A helix-borne phenylalanine, lying near a leucine and a cluster of acidic residues, marked the binding site on the target, an HD domain protein from Oscillospiraceae. The binder was a 112-residue nanobody. All structures and binding effects were predicted from computer models of the interface, and none was measured.

Target sequence: MDELTKAYFFAQKAHLGQVDKGGNDYFLHPLAVSGKVKEIPLKVIALLHDVIEDTIFTADDLKSVGFSERTILAVMALSRKGDESYDDYLLRLSTNQDAVIVKIADLEHNADLSRISAPTQKDFARTQKYRAKLCFLKKIQKSV

Starting nanobody: EVQLVESGGGLVQAGGSLRLSCVASGITVSDAFLAWYRQPPGNERDWVATISRRDILYADSVKGRFTVSRDNAKNTLYLQMNSLEPEDTATYYCWDINDDIWGQGTLVTVSS

Structure prediction before any mutation:
């Protein structure tokens, strides 16, 4: 089984039973983020990016399933630690170029107001906060 | 209202040192997400360094020569620049990332 197919089914299983604020299957989020990146290794990382943060599975679980070291290091970088401020998290993940590319896609997906049928003032405020963080990450990124 | 004021720029010989200051108001420097950027003449702004509450990250071009620090009592961010080269000639800016506020900049000129 290739790494992309493995990541798809692993992430789908790991997020089973989770829902977003709208009651939709949470797996649709990592799937959408995977669609925003081009390269297969980045799609793998995007599918797995919330597994450590939002499920019971660990980096060791990903290792025993047989994901590459590149994939595991990027997913770990994308996983916010318990006492980590969001700014400390962004600075730490910026040392991993794969994580930066996936995080940009994640923030762009979350900030996409066209996905929201009736955007509120809170939705516009959240998008503005993401814009500065996206600008920072894009300046760190040397090329896509 | 957030304000950032850079100072300490000037003319320096290659191999020399300068310390830049960014005095902040409206935010607390110890908790802020701040960066140093520089704009060489006729070019776009280039990233120099970023500091968060716990961590500092430097661009490869300045690593080992430049050091970021804070003085919390003065609410000031510093950039210590050592072993300066003519290629370091630029206007240096501090940036409050989360509020998207830039300072006015301070010019550093490194002569050979």
């Amino acid at each position: 089984m290739d790494e992309l197919t493995k990541a798809y089914f692993f992430a789908q299983k790991a997020h089973l039973g989770q829902v977003d604020k709208g009651g939709n299957d949470y797996f649709l989020h990592p799937l959408a983020v995977s669609g925003k990146v081009k390269e297969i290794p980045l799609k793998v990382i995007a599918l797995l990016h919330d597994v450590i943060e939002d499920t019971i599975f660990t980096a060791d679980d990903l290792k025993s399933v047989g994901f590459s070291e590149r994939t595991i290091l990027a997913v770990m970088a994308l996983s916010r630690k318990g006492d980590e401020s969001y700014d400390d998290y962004l600075l730490r993940l910026s040392t991993n170029q794969d994580a930066v590319i996936v995080k940009i896609a994640d923030l762009e997906h979350n900030a996409d107001l066209s996905r929201i049928s009736a955007p509120t003032q809170k939705d516009f405020a959240r998008t503005q906060k993401y814009r500065a963080k996206l600008c920072f990450l894009k300046k760190i990124q040397k090329s896509v | 209202e957030v304000q950032l004021v850079e100072s300490g720029g000037g003319l320096v010989q290659a191999g020399g040192s300068l310390r830049l200051s960014c005095v902040a108001s409206g935010i607390t420097v110890s908790d802020a997400f701040l960066a140093w950027y520089r704009q060489p003449p006729g070019n776009e702004r280039d990233w120099v360094a970023t500091i968060s509450r716990r961590d500092i990250l430097y661009a490869d071009s300045v690593k080992g020569r430049f050091t970021v620090s804070r003085d919390n009592a003065k609410n000031t961010l510093y950039l210590q620049m050592n072993s300066l080269e003519p290629e370091d000639t630029a206007t240096y800016y501090c940036w409050d990332i989360n509020d998207d506020i830039w300072g006015q900049g301070t010019l550093v000129t490194v002569s050979s």

Residues are numbered sequentially along each chain, not by an antibody convention. In the starting model, the nanobody's F33 (CDR1), T50 (CDR2), W95 and I97 (CDR3) surrounded target F136. CDR2 residues 52 to 57 ran along target D87, D88, L91 and T95, while framework Y37 and W47 met target K139 and I140. Every mutation below was in the nanobody.

## Variant 1: I51F/W95L/D100W

Relative to the starting design, I51F/W95L/D100W greatly reduced predicted binding, and no reliable pose emerged. I51 in CDR2 had made no consistent target contact, and D100 in CDR3 had only grazed target A132, but W95 had lain against target C135 and F136. Losing that broad ring was a plausible cause, although the two newly added aromatics could also have interfered.

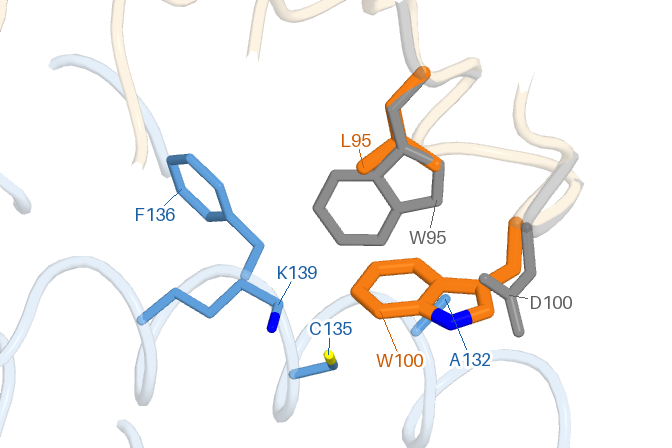
W95L and D100W near target A132, C135, F136 and K139, overlaid on the earlier pose, with old side chains gray, new ones orange and target residues blue. Here and below, any dashes link polar atoms that lie close in one sampled model; the text counts only contacts that most of the models share.

## Variant 2: F33V

For F33V, the predicted strength of binding fell sharply, and the model could not place the nanobody with confidence. F33 had reached from CDR1 to target D87, L90 and F136. Valine is also hydrophobic, but it is short and branches next to the backbone, so it probably could not fill that space.

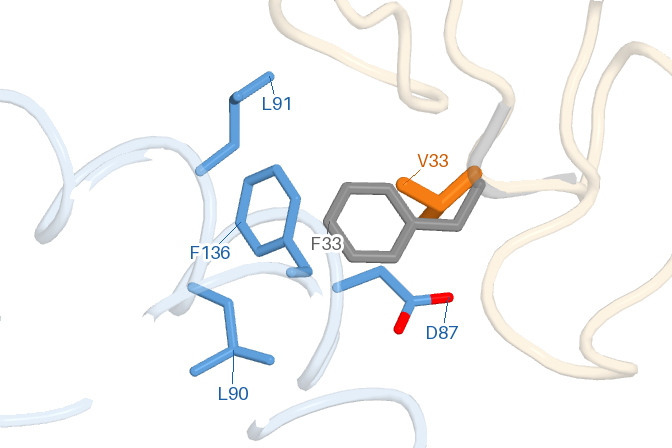
F33V overlaid on the earlier pose, with target D87, L90, L91 and F136.

## Variant 3: R53E

R53E was predicted to associate more readily than the starting design and became the best design so far. This CDR2 residue hydrogen-bonded to target D88 through its backbone both before and after the mutation. Glutamate also brought a negative charge close to D88, which would normally be unfavorable, so the contacts did not explain the gain.

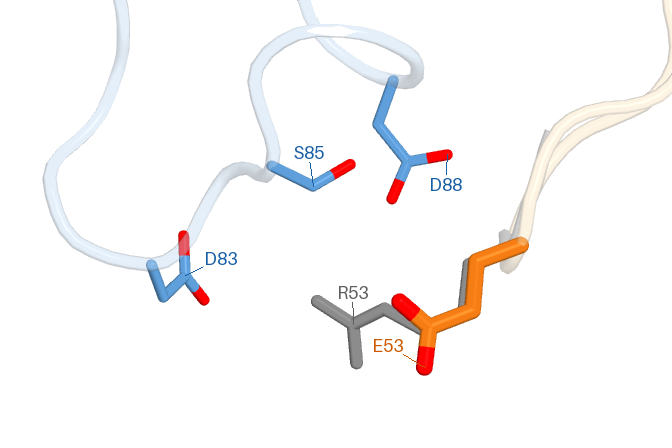
R53E with target D83, S85 and D88.

## Variant 4: E53K

The effect of E53K on predicted binding, relative to the best design so far, was to reduce it, and E53 was kept. Lysine retained the backbone hydrogen bond to target D88 and removed the like-charge pairing, but formed no salt bridge. Both basic residues had now ranked below glutamate here, despite the acidic target surface nearby.

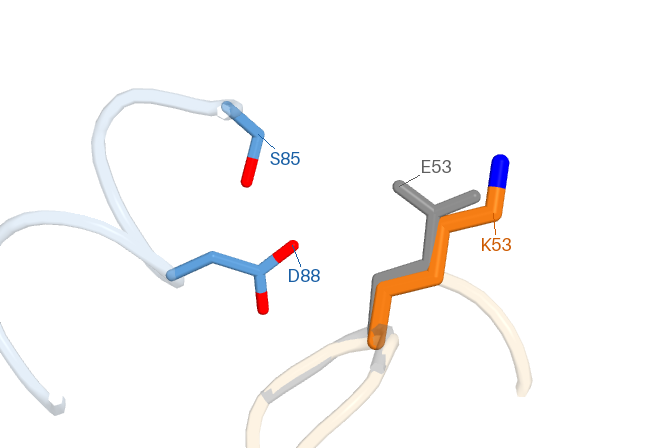
E53K with target S85 and D88.

## Variant 5: S52G/I97L/N98K

With S52G/I97L/N98K, computed binding weakened greatly, leaving no dependable pose. S52 in CDR2 had touched target D87 and hydrogen-bonded to D88. In CDR3, I97 had rested on target F136, and N98 had hydrogen-bonded to target D87 and K133. Glycine removed a hydroxyl, and lysine may have been repelled by K133, but the individual effects could not be separated.

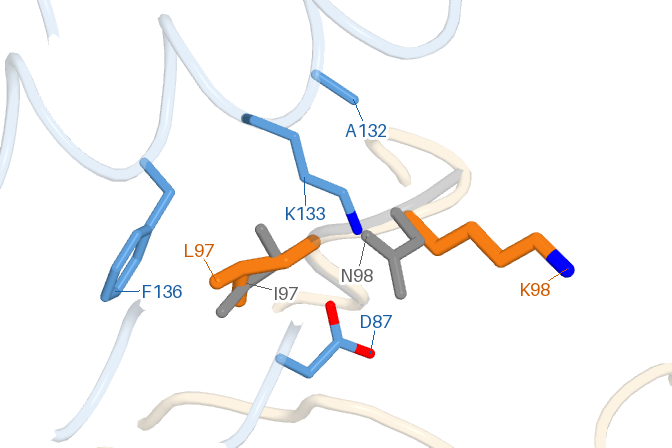
I97L and N98K overlaid on the earlier pose, with target D87, A132, K133 and F136.

## Variant 6: S52G/E53G/L57I

S52G/E53G/L57I was expected to associate far less readily than the best design so far, and its placement was uncertain. S52 and the E53 backbone had both bonded to target D88, while L57 had covered target L91 and T95. Adjacent glycines may have loosened CDR2, and isoleucine may have fitted the helix differently. S52G had now appeared in two poorly ranked variants, though never alone.

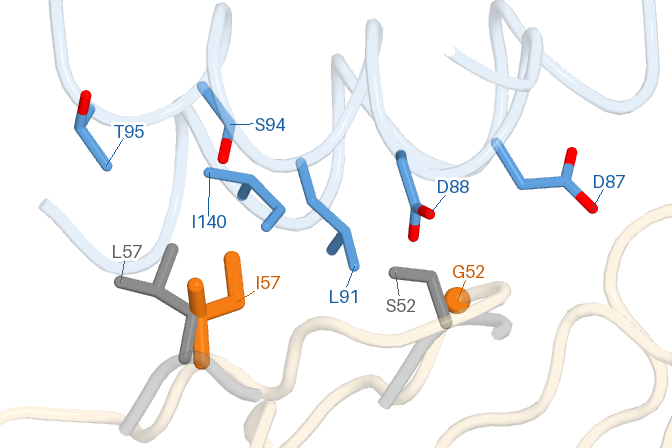
S52G and L57I with target D87, D88, L91, S94, T95 and I140.

## Variant 7: E53D

E53D cut predicted binding severely relative to the best design so far, and gave no trustworthy pose. E53 had held target D88 through its backbone, with the two carboxylates close together. Aspartate carries the same charge on a shorter arm, which might have hindered it from avoiding D88 or altered the loop's shape. Negative charge alone evidently did not account for glutamate's advantage.

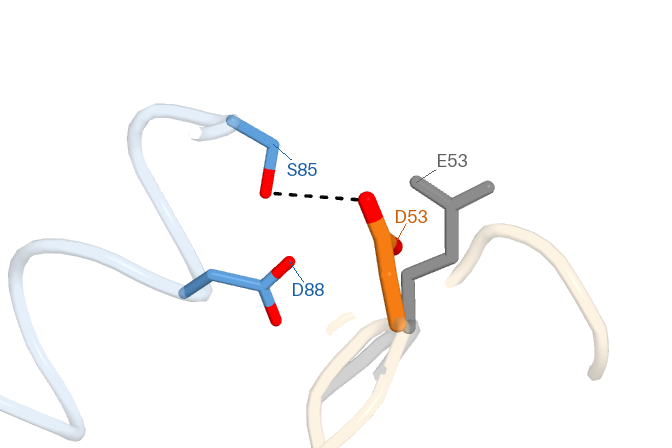
E53D with target S85 and D88.

## Variant 8: R54E

For R54E, the modelled strength of binding dropped steeply, with no convincing pose. R54 in CDR2 had lain against target D88 and bonded to it through the backbone. This position faced an acidic patch that also included target D83 and E84, so a carboxylate was probably repelled. The substitution that had helped at position 53 did not transfer to its neighbor.

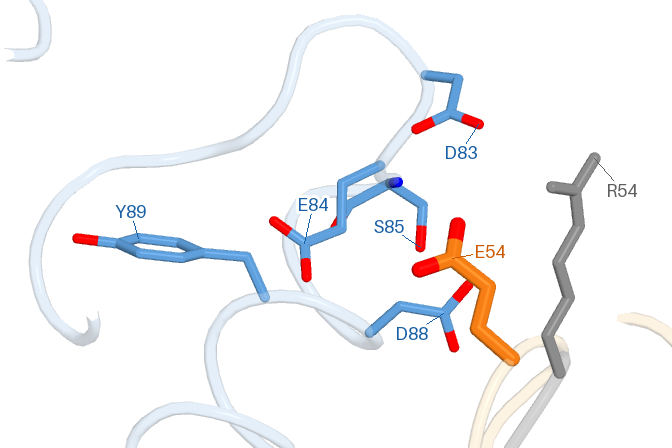
R54E overlaid on the earlier pose, with target D83, E84, S85, D88 and Y89.

## Variant 9: D55Y

D55Y was predicted to associate more readily than the best design so far and replaced it, with E53 retained. D55 in CDR2 had touched only target L91. Tyrosine spread across target D88, L91 and R92 and hydrogen-bonded to E84. A neutral ring with a polar tip appeared to suit this mixed surface, and it removed an acid from beside the acidic patch. Elsewhere, F33 gained contact with target L91 and L57 with target S94, while S52 lost touch with target D87.

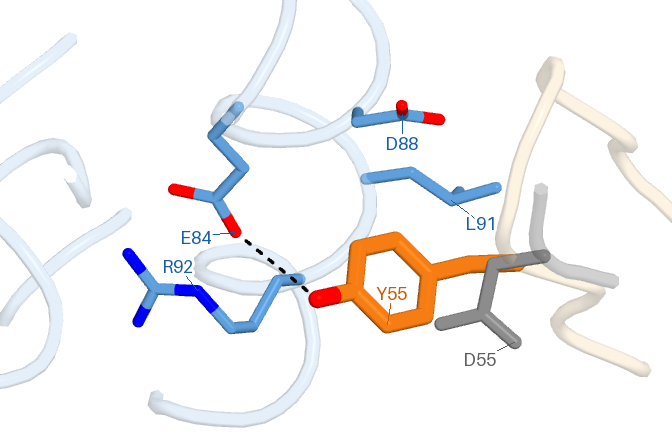
D55Y with target E84, D88, L91 and R92.

## Variant 10: I51V

What I51V did to predicted binding, relative to the best design so far, was essentially nothing, and I51 was kept. Both isoleucine and valine only brushed target L91, so trimming one carbon from this CDR2 residue left the interface much as it was.

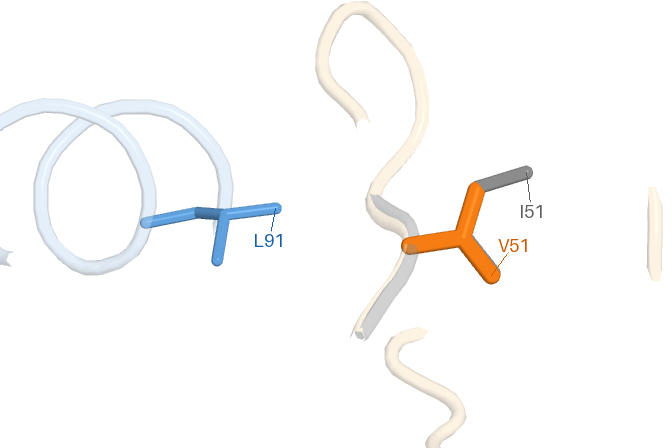
I51V with target L91.

## Variant 11: F33W/Y55W/L57F

For F33W/Y55W/L57F, the computed strength of binding shrank greatly, and the pose was unresolved. F33 had contacted target D87, L91 and F136, Y55 had covered L91 and bonded to E84, and L57 had met L91 and S94. Enlarging all three side chains may have overcrowded the space around L91, and tryptophan lacked the tyrosine hydroxyl. No one mutation could be singled out.

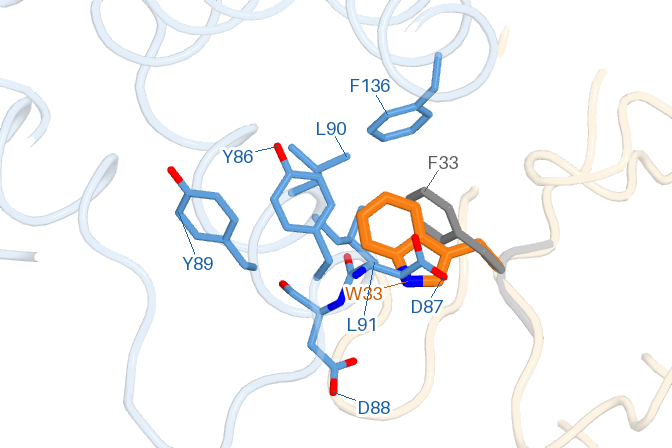
F33W overlaid on the earlier pose, with target Y86, D87, D88, Y89, L90, L91 and F136.

## Variant 12: S52L/R54S/I97L

S52L/R54S/I97L was modelled as associating far less readily than the best design so far, without a credible pose. S52 had hydrogen-bonded to target D88 and touched L91. R54 had by now formed salt bridges with target D83 and D88, and I97 still lay on target F136. Leucine at 52 could not supply the side-chain hydrogen bond, and serine at 54 was probably too short to span the acidic patch. Either could have contributed, as could I97L.

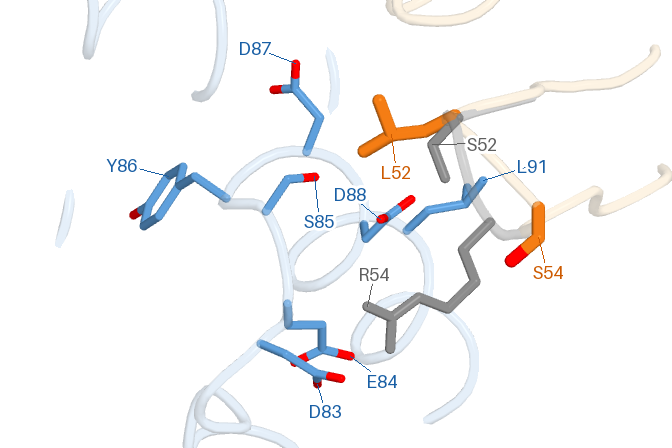
S52L and R54S overlaid on the earlier pose, with target D83, E84, S85, Y86, D87, D88 and L91.

## Variant 13: F33L/R54M/I97P

F33L/R54M/I97P improved predicted binding relative to the best design so far, and all three mutations were carried forward. L33 kept contact with target D87 and F136 but not L91, and P97 took over from isoleucine on F136. M54 gave up arginine's salt bridges and its hydrogen bond to the target D83 backbone. It lay along D83, E84 and D88 and kept its own backbone bond to D88. L57 lost contact with target S94.

Proline may have stiffened CDR3, but the gain could not be assigned to any one mutation. In this combination at least, position 33 needed no ring and position 54 no positive charge.

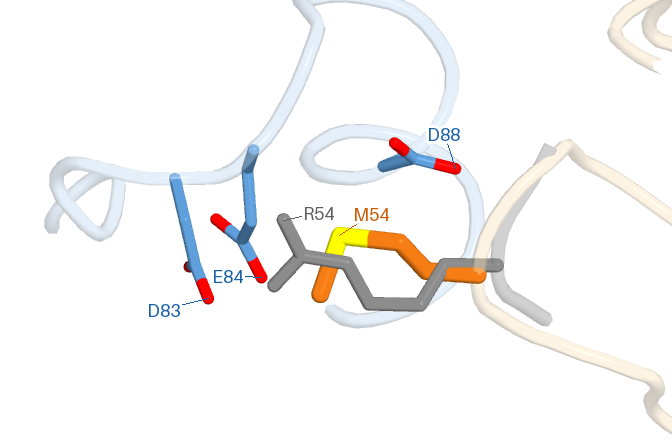
R54M with target D83, E84 and D88.

## Variant 14: Y55R

With Y55R, predicted binding strength declined steeply, so Y55 was kept. Arginine still lay on target D88, L91 and R92, and it exchanged tyrosine's hydrogen bond to E84 for a salt bridge. However, it placed a positive charge close to target K81 and R92, and that repulsion may have outweighed the new pairing. M54 lost contact with target D83 and E84, and W47 with target S143. New framework contacts, from Y37 to target K139 and V144 and from the R45 backbone to V144, did not compensate.

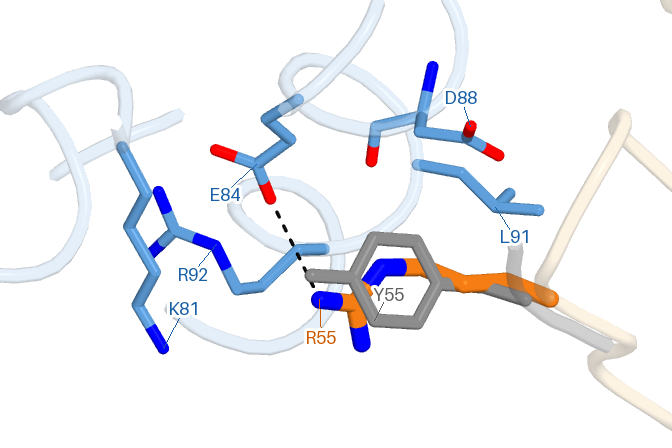
Y55R with target K81, E84, D88, L91 and R92.

## Variant 15: N98D

N98D was predicted to associate less readily than the best design so far, and N98 was kept. The asparagine had hydrogen-bonded to both target D87 and K133. Aspartate formed a salt bridge with K133 but set a like charge beside D87. A neutral amide, able to donate and accept hydrogen bonds, seemed better suited to sitting between opposite charges.

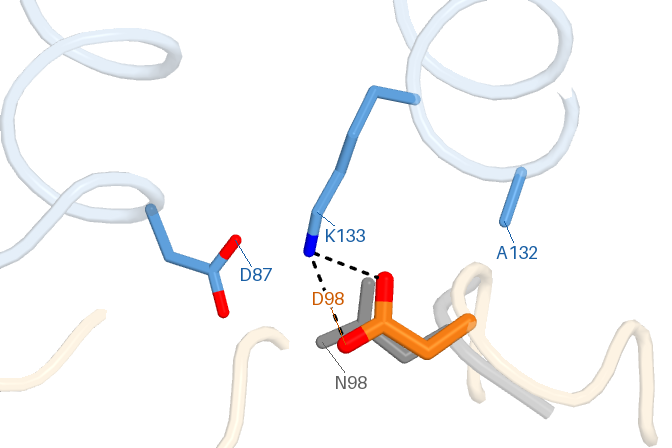
N98D with target D87, A132 and K133.

## Final design and the target's preferences

The best design overall was variant 13, which differed from the start by F33L/R53E/R54M/D55Y/I97P. Its predicted binding was far better than the starting design's, and its interface was modelled with confidence.

Final nanobody: EVQLVESGGGLVQAGGSLRLSCVASGITVSDALLAWYRQPPGNERDWVATISEMYILYADSVKGRFTVSRDNAKNTLYLQMNSLEPEDTATYYCWDPNDDIWGQGTLVTVSS

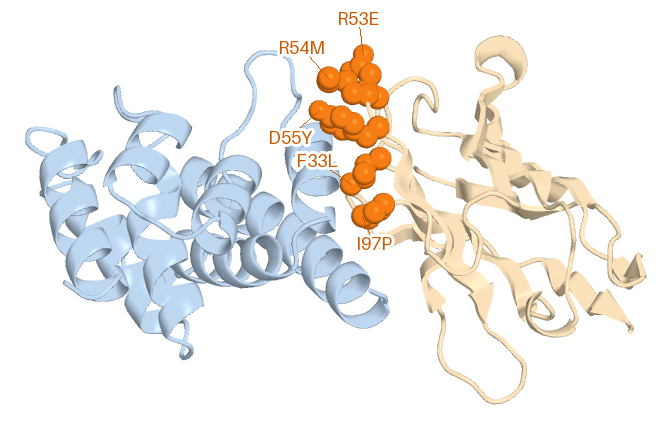
The whole final complex, with the target pale blue, the nanobody pale orange and side chains that differ from the start as orange spheres.

The predictions favored hydrophobic cover of target F136 and L91, supplied by the nanobody's L33, T50, L57, W95 and P97, with framework W47 and W102 extending contact toward the target's C terminus. Position 33 accommodated phenylalanine or, in combination, leucine. Target D88 anchored CDR2 through S52 and the backbones of residues 53 and 54. Glutamate was preferred at 53, for reasons the contacts left unclear, and a long, non-acidic side chain at 54. Where the target mixed positive and negative charges, neutral hydrogen-bonding residues ranked best: tyrosine at 55 and asparagine at 98.

The predictions disfavored valine at 33, aspartate or a basic residue at 53, glutamate at 54, and charged residues at 55 or 98, even when these gained a salt bridge. Replacing S52 or W95, or enlarging several residues around target L91, also fared poorly, although these changes were tested only in combination.